Ranking minibinder variants against RelE

The target is the translation repressor RelE from Pseudomonadota.

Target sequence: MWRVVFDKKAEKQFNGLDAQVKKRIAKFIDERLIPSSDPRDLGKPLVGKSFGNHIRFRIGDYRLICDIQDQEITILVLRIGHRREIYRG

Starting binder: HLSKALQRMLNELRKHVKKMSKKLRKKVEKEIKDYEEKMKALKENSDENYVVYDRELLRILIAVYGP

The two are predicted to dock like this:
């Protein structure tokens, strides 16, 4: 089972979301990410040399950008945001 | 101690709990308090930049933000 950790930026972004969106994200993490064999199957790799092996997950109009750390069995959430805003930083 | 990020999350959860029915509110408030005390006792993760979302915290979030 995977351990999910939010980076400080992702935590701030999560706390700014509406309650219904927070619930949908929490359910995705609990029901899909944590129990998965390989979370990469649930998302798509980001294209671009500066993104390395980051994976993007889609939850309605929202996106999670994560770093999958196989050695630690950890999913590090780097960014959370609406699809129109996720690339702002 | 608790990370600042986790403290903010637990405070936000408590705010929404007050909107729940009295029966559910008491149960969830106890779960939040128990989780908070557990995390304070551990003190093993003092990194203010990272919040670990374990299954226990996620179940509380789901209960608070939606039936």

All structures and binding changes here are computed predictions, not measurements.

Should Y50W+I62L+Y65E go forward? The binder's loop residue Tyr50 rests on target Val5, Asp7 and Leu76. In its third helix, Ile62 meets target Ala26, Lys27 and Asp30, and Tyr65 meets target Ala19, Lys22 and Lys23. No; predicted binding falls sharply. The variant cannot be placed reliably, and no single mutation can be blamed.

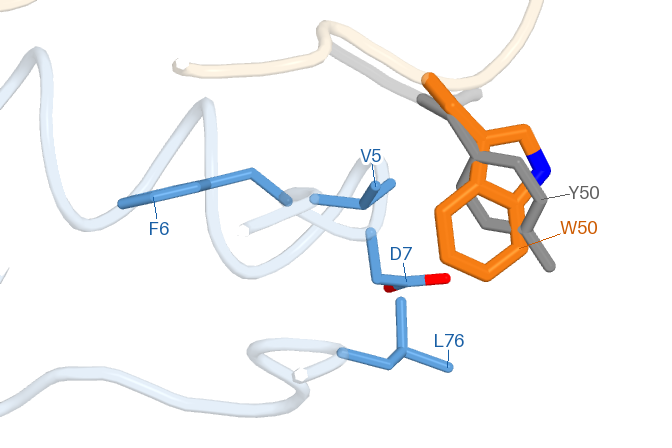
Y50W beside target Val5, Asp7 and Leu76, with the old side chain gray, the new one orange and target residues blue. Each close-up shows one of several predicted models, with close polar atoms joined by dashes; the discussion ignores those that don't recur across predictions.

Is H16R+Y50E+V51P a good idea? Besides Tyr50, it changes His16, which grazes target Ala19, and Val51, which touches target Glu11 and shares a backbone hydrogen bond with target Phe6. A bad idea: modelled binding drops steeply, with no dependable pose. Glutamate may repel target Asp7, and proline may strain the loop.

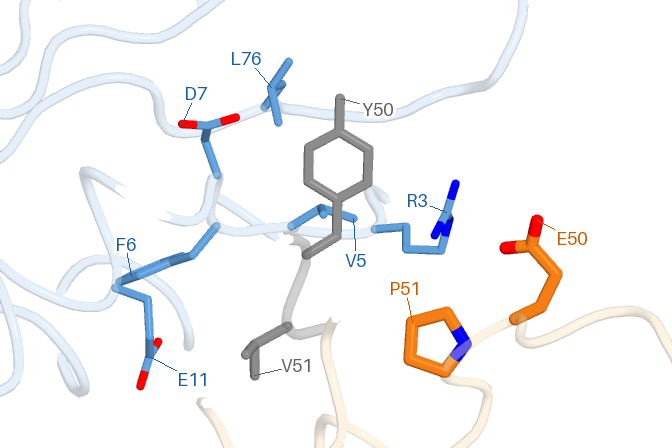
V51P and Y50E, overlaid on the earlier pose, near target Phe6, Asp7 and Glu11.

What does R8G+Y50F+I62A do to affinity? Binder Arg8 only brushes target Glu11, while Tyr50 and Ile62 lie against RelE's strand and helix. It greatly lowers predicted affinity, leaving the placement uncertain. Glycine could loosen the binder's first helix, and alanine could leave a gap.

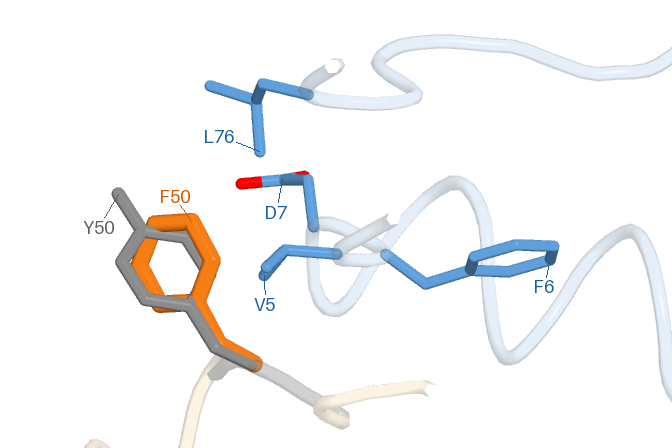
Y50F beside target Val5, Asp7 and Leu76.

Should I62M be adopted, changing only the side chain over target Ala26, Lys27 and Asp30? No; it is predicted to undermine binding. No trustworthy pose emerges, but flexible methionine may fit this patch less snugly than branched isoleucine.

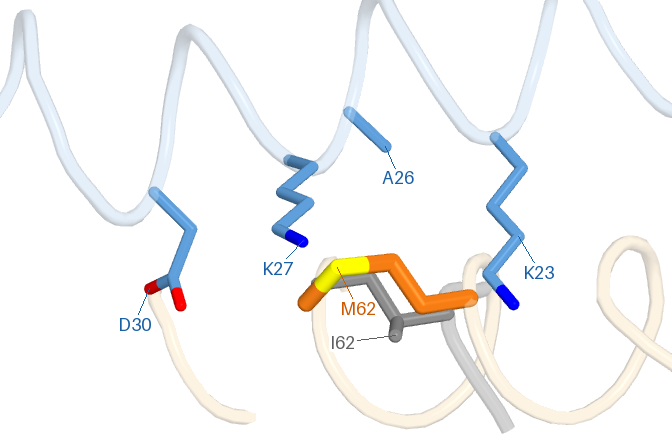
I62M beside target Ala26, Lys27 and Asp30.

Is M9I+L58F good or bad for binding? Met9, in the binder's first helix, touches target Phe14, and Leu58, in its third, sits on target Ala26, Ile29 and Asp30. Bad; computed binding drops. A ring may be too bulky at 58, though the pose is unreliable and either mutation could be responsible.

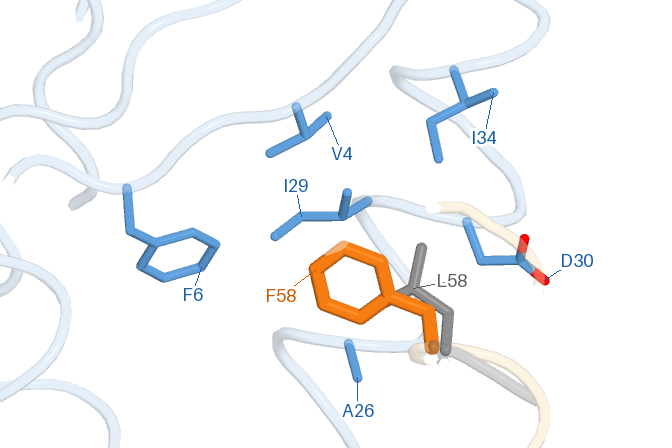
L58F beside target Ala26, Ile29 and Asp30.

How does H16I, at a position that just reaches target Ala19, affect affinity? Predicted affinity holds steady, so the starting design remains the running best. Ile16 makes no lasting contact and, although some contacts shift elsewhere, this position appears peripheral.

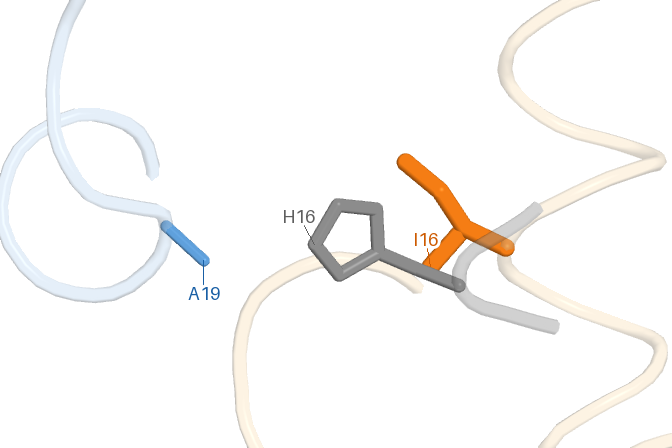
H16I near target Ala19.

Does Y53R belong in the next round? Tyr53, in the binder's loop, pairs its backbone with target Val4, leans on target Phe6 and hydrogen-bonds to target Glu11. No; expected binding is far weaker, and the binder has no clear placement. A charged group is probably unwelcome on this largely nonpolar patch, even with a glutamate nearby.

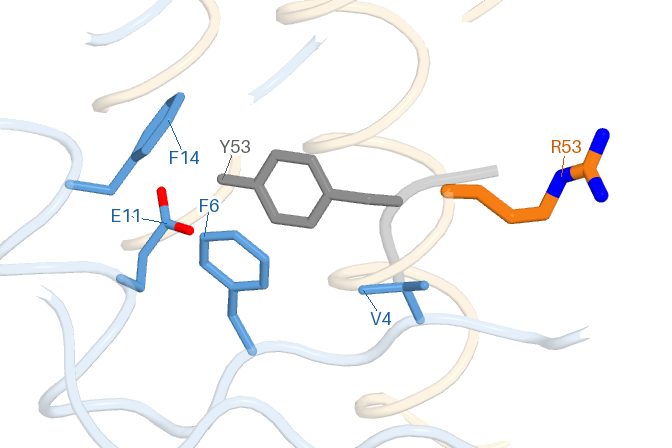
Y53R, overlaid on the earlier pose, near target Val4, Phe6, Glu11 and Phe14.

Would A5E+L58F+Y65A be a good move? Binder Ala5 skims target Glu11, while Leu58 and Tyr65 lie along RelE's helix, at its Ala26 and Lys22 respectively. No; modelled binding plunges. Without a reliable pose, charge repulsion at 5, crowding at 58 and loss of the ring at 65 all remain possible causes.

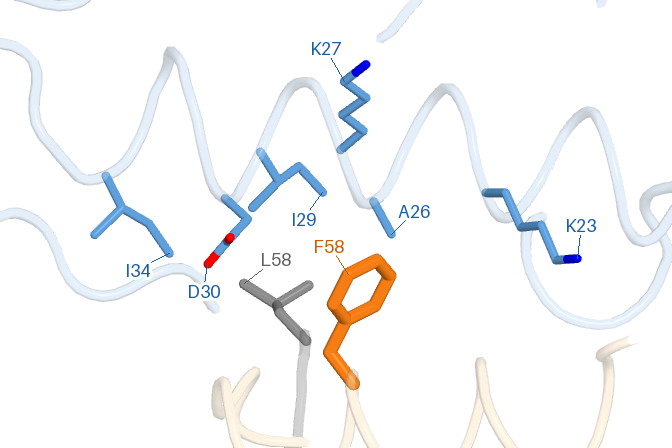
L58F near target Ala26, Ile29, Asp30 and Ile34.

What happens with A5G+R55E? Binder Ala5 has little contact, but Arg55 forms a salt bridge with target Asp30 and touches target Met1 and Ile34. Predicted affinity falls a long way, and the pose is doubtful. Setting an acid opposite an acid is a plausible cause, though glycine may also destabilize its helix.

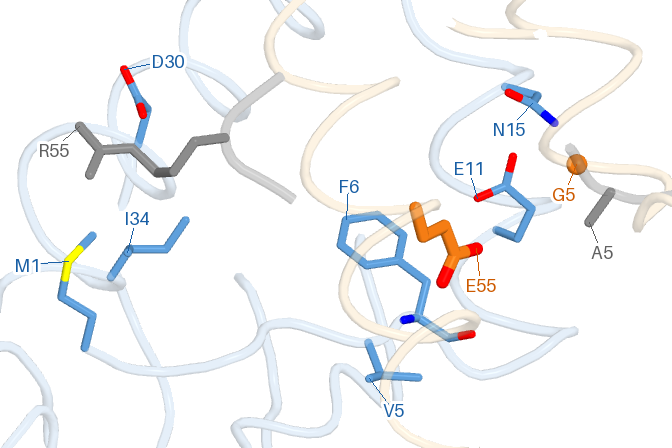
R55E and A5G, overlaid on the earlier pose, with target Met1, Glu11, Asp30 and Ile34.

Should H1Q+G66S go forward? Near the binder's two ends, His1 has no regular partner and Gly66 grazes target Lys23. It is optional; predicted binding is about the same, and the pair is left behind. Ser66 hydrogen-bonds to that lysine, but an exposed bond may offer little over bonding to water.

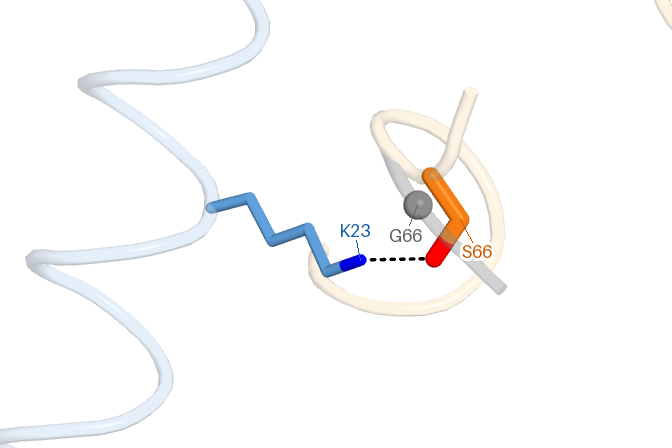
G66S beside target Lys23.

Is Y50K+L61I a good idea? Binder Tyr50 covers target Val5, Asp7 and Leu76, and Leu61 touches target Ala26. A good idea: predicted affinity rises greatly, and this becomes the running best. Lys50 keeps the contact with target Val5, and Ile61 the one with target Ala26. Binder Tyr65 gains a hydrogen bond to target Lys22. Lysine may suit the nearby negative charge of target Asp7, but the credit cannot be divided between the mutations.

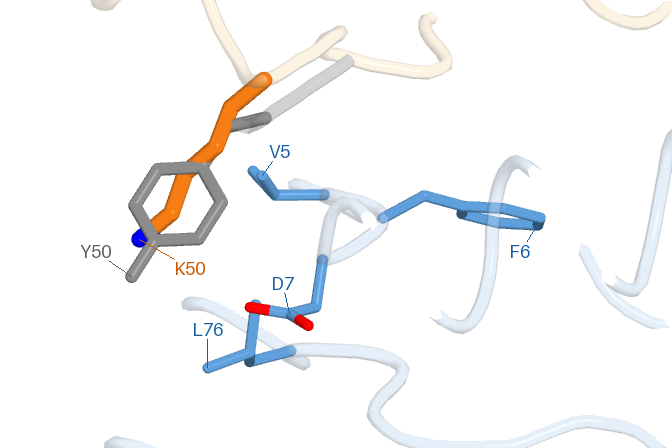
Y50K beside target Val5, Asp7 and Leu76.

What does V51P+Y65F do to affinity? Binder Val51 pairs its backbone with target Phe6, and Tyr65 lies over target Ala19, Lys22 and Lys23, hydrogen-bonding to Lys22. It lowers computed affinity sharply. Pro51 retains a backbone bond to target Phe6, while Phe65 keeps its packing but trades the lysine bond for a backbone one to target Gln20. The missing hydroxyl or proline's rigidity may matter, but the contacts hardly explain so large a fall.

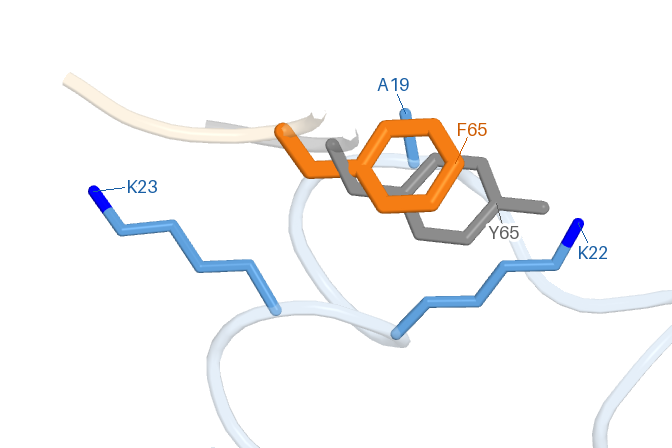
Y65F beside target Ala19, Lys22 and Lys23.

Should Y53F be adopted? In the running best, Tyr53 holds target Val4 through its backbone and rests on target Phe6. Yes; it is predicted to boost binding greatly and is carried forward. Phe53 keeps both contacts and adds target Phe14, while binder Asn49 regains a backbone bond to target Lys8 and Lys50 reaches target Leu76. Only a hydroxyl is removed, which suggests that a wholly nonpolar ring settles better against the two target phenylalanines.

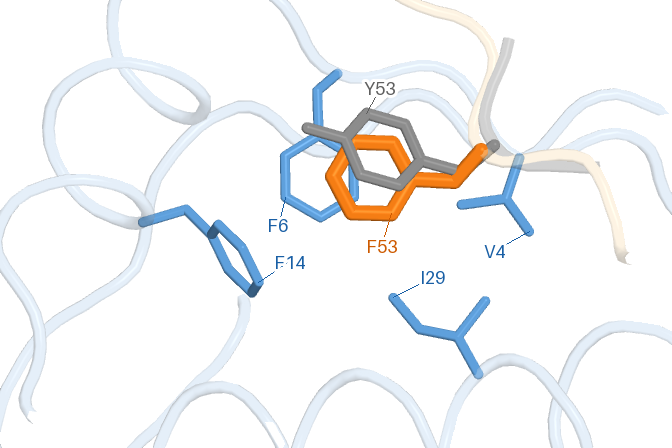
Y53F beside target Val4, Phe6 and Phe14.

Is M9V+V28F+P67Q good or bad for binding? Binder Met9 now touches target Phe14 and Asn15, Val28 in the second helix has no lasting target contact, and Pro67 brushes target Lys23. Good; modelled affinity rises, and all three join the running best. Val9 lies on target Glu11, Phe28 and Gln67 find no steady partner on RelE, and binder Arg59 gains a salt bridge to target Asp30. A smaller residue at 9 may let the binder seat better, despite its Arg8 nearing the like-charged target Lys12, but that mutation is not tested alone.

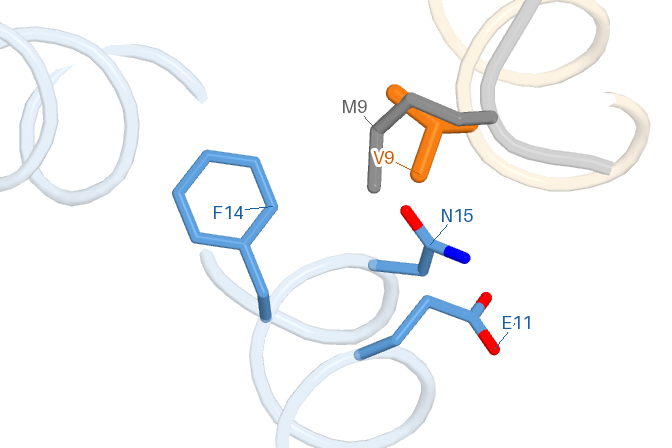
M9V beside target Glu11, Phe14 and Asn15.

How does V51Y affect affinity? Binder Val51 touches target Glu11 and bonds to the backbone of target Phe6. It lowers predicted affinity. Tyr51 preserves both contacts and adds target Lys8, but a salt bridge that binder Lys50 has by now formed with target Asp7 disappears. The larger side chain may disturb its neighbour.

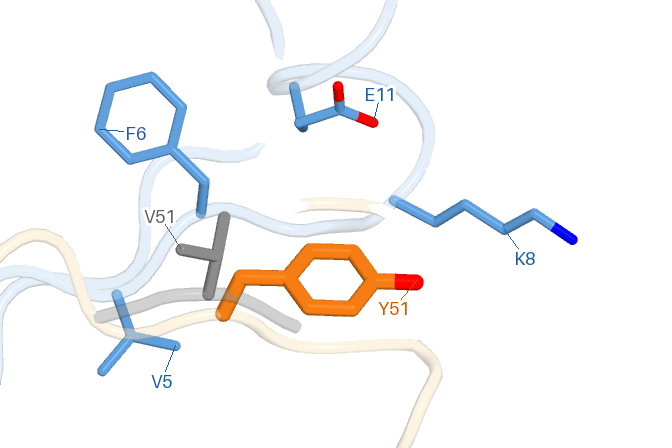
V51Y beside target Phe6, Lys8 and Glu11.

Should K50D+R59G+Y65W go forward? Binder Lys50 and Arg59 form salt bridges with target Asp7 and Asp30, and Tyr65 hydrogen-bonds to target Lys22. No; binding is expected to weaken. All three polar links vanish, although Asp50 still touches target Val5 and Trp65 still covers target Ala19 and Lys22. Poorer charge matching is a likely contributor.

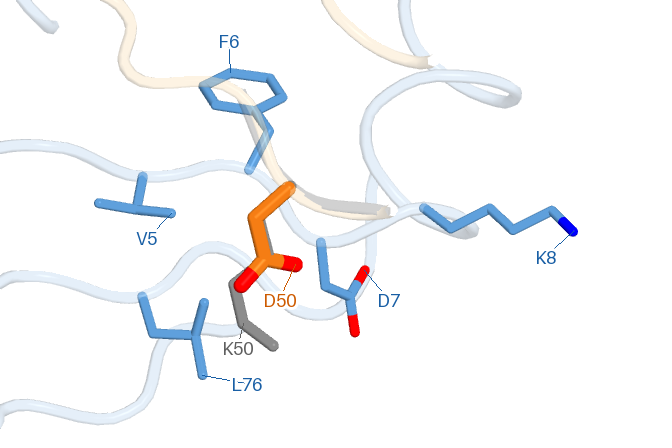
K50D beside target Val5, Asp7 and Leu76.

Would A41K+F53Y be a good move? Binder Ala41 makes no steady target contact, whereas Phe53 nestles against target Phe6 and Phe14. No; computed binding drops. Lys41 finds no partner on RelE, Tyr53 loses target Phe14, and binder Ala5 and Arg8 no longer rest on target Glu11. Given the earlier single mutation at 53, the restored hydroxyl is the likelier cause.

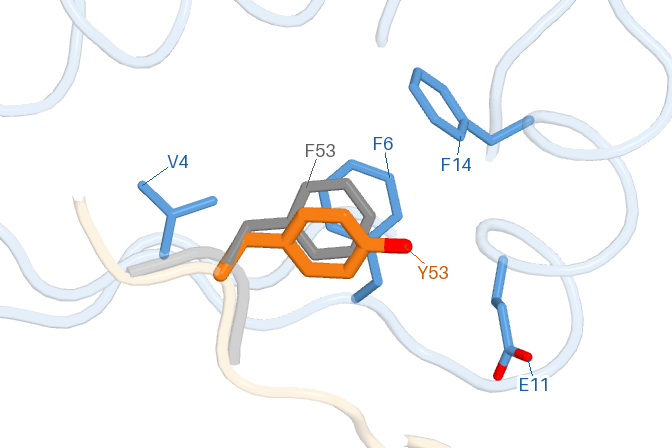
F53Y beside target Phe6, Glu11 and Phe14.

What does K50R+V52L do to affinity? Binder Lys50 bridges to target Asp7 while lying on target Val5 and Leu76, and Val52 touches target Arg3. Nothing meaningful in the prediction, so the running best stands. Both replacements keep those contacts, presumably because they preserve the charge at 50 and the nonpolar character at 52.

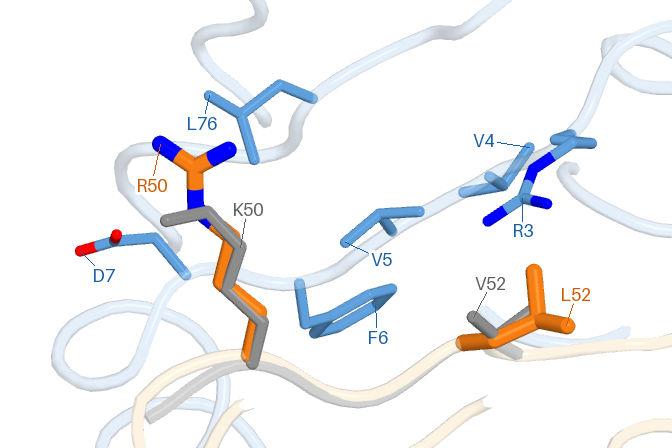
K50R and V52L beside target Arg3, Val5, Asp7 and Leu76.

Should F53I+R59F be adopted? Binder Phe53 meets target Phe6 and Phe14, and Arg59 pairs with target Asp30. It is optional; modelled binding scarcely changes, and the pair is not kept. Ile53 retains the backbone bond and rests on target Val4 and Phe6, while Phe59 loses the salt bridge. Unless the effects cancel, 53 needs a nonpolar side chain more than a ring, and the bridge from 59 is dispensable.

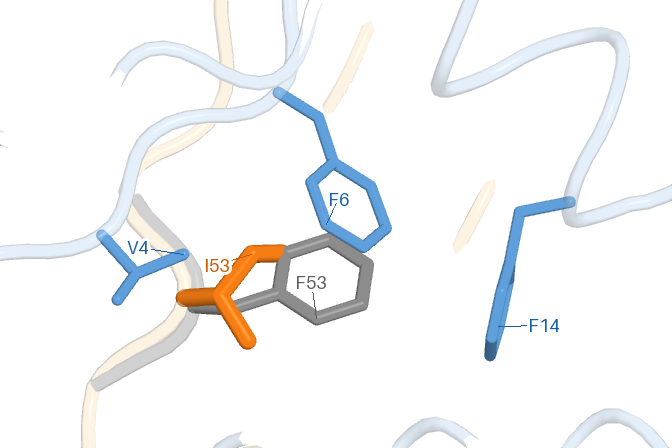
F53I beside target Val4, Phe6 and Phe14.

Which design ranks highest overall? It carries M9V+V28F+Y50K+Y53F+L61I+P67Q and is predicted to bind far better than the start, with a confidently modelled interface.

Final binder: HLSKALQRVLNELRKHVKKMSKKLRKKFEKEIKDYEEKMKALKENSDENKVVFDRELLRIIIAVYGQ

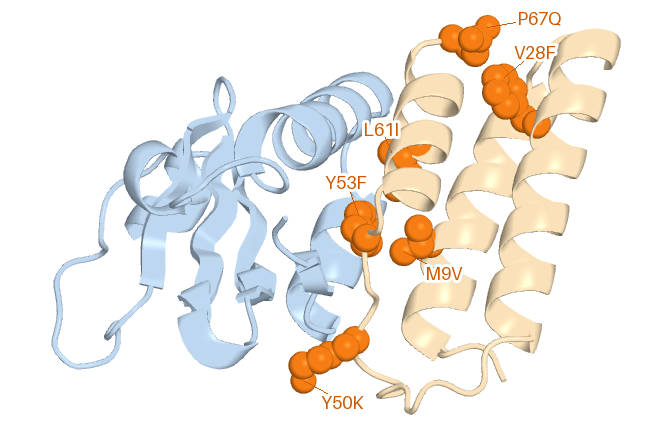
The final complex, with RelE pale blue, the binder pale orange and side chains that differ from the start as orange spheres.

What does RelE want from a binder? The predictions favor a loop whose backbone at 49, 51 and 53 pairs with target Lys8, Phe6 and Val4. The clearest preference is for a nonpolar side chain at 53, where phenylalanine beats tyrosine and arginine fares poorly. Valine suits 51, and lysine or arginine at 50 complements target Asp7.

Along the binder's third helix, the predictions favor Arg55 facing target Asp30, aliphatic Leu58, Ile61 and Ile62 around target Ala26, and Tyr65 by target Lys22. They argue against tyrosine at 51 and methionine at 62. Acids at 50 or 55, proline at 51, phenylalanine at 58 and replacements for Tyr65 also look worth avoiding, though that evidence comes only from combined mutations.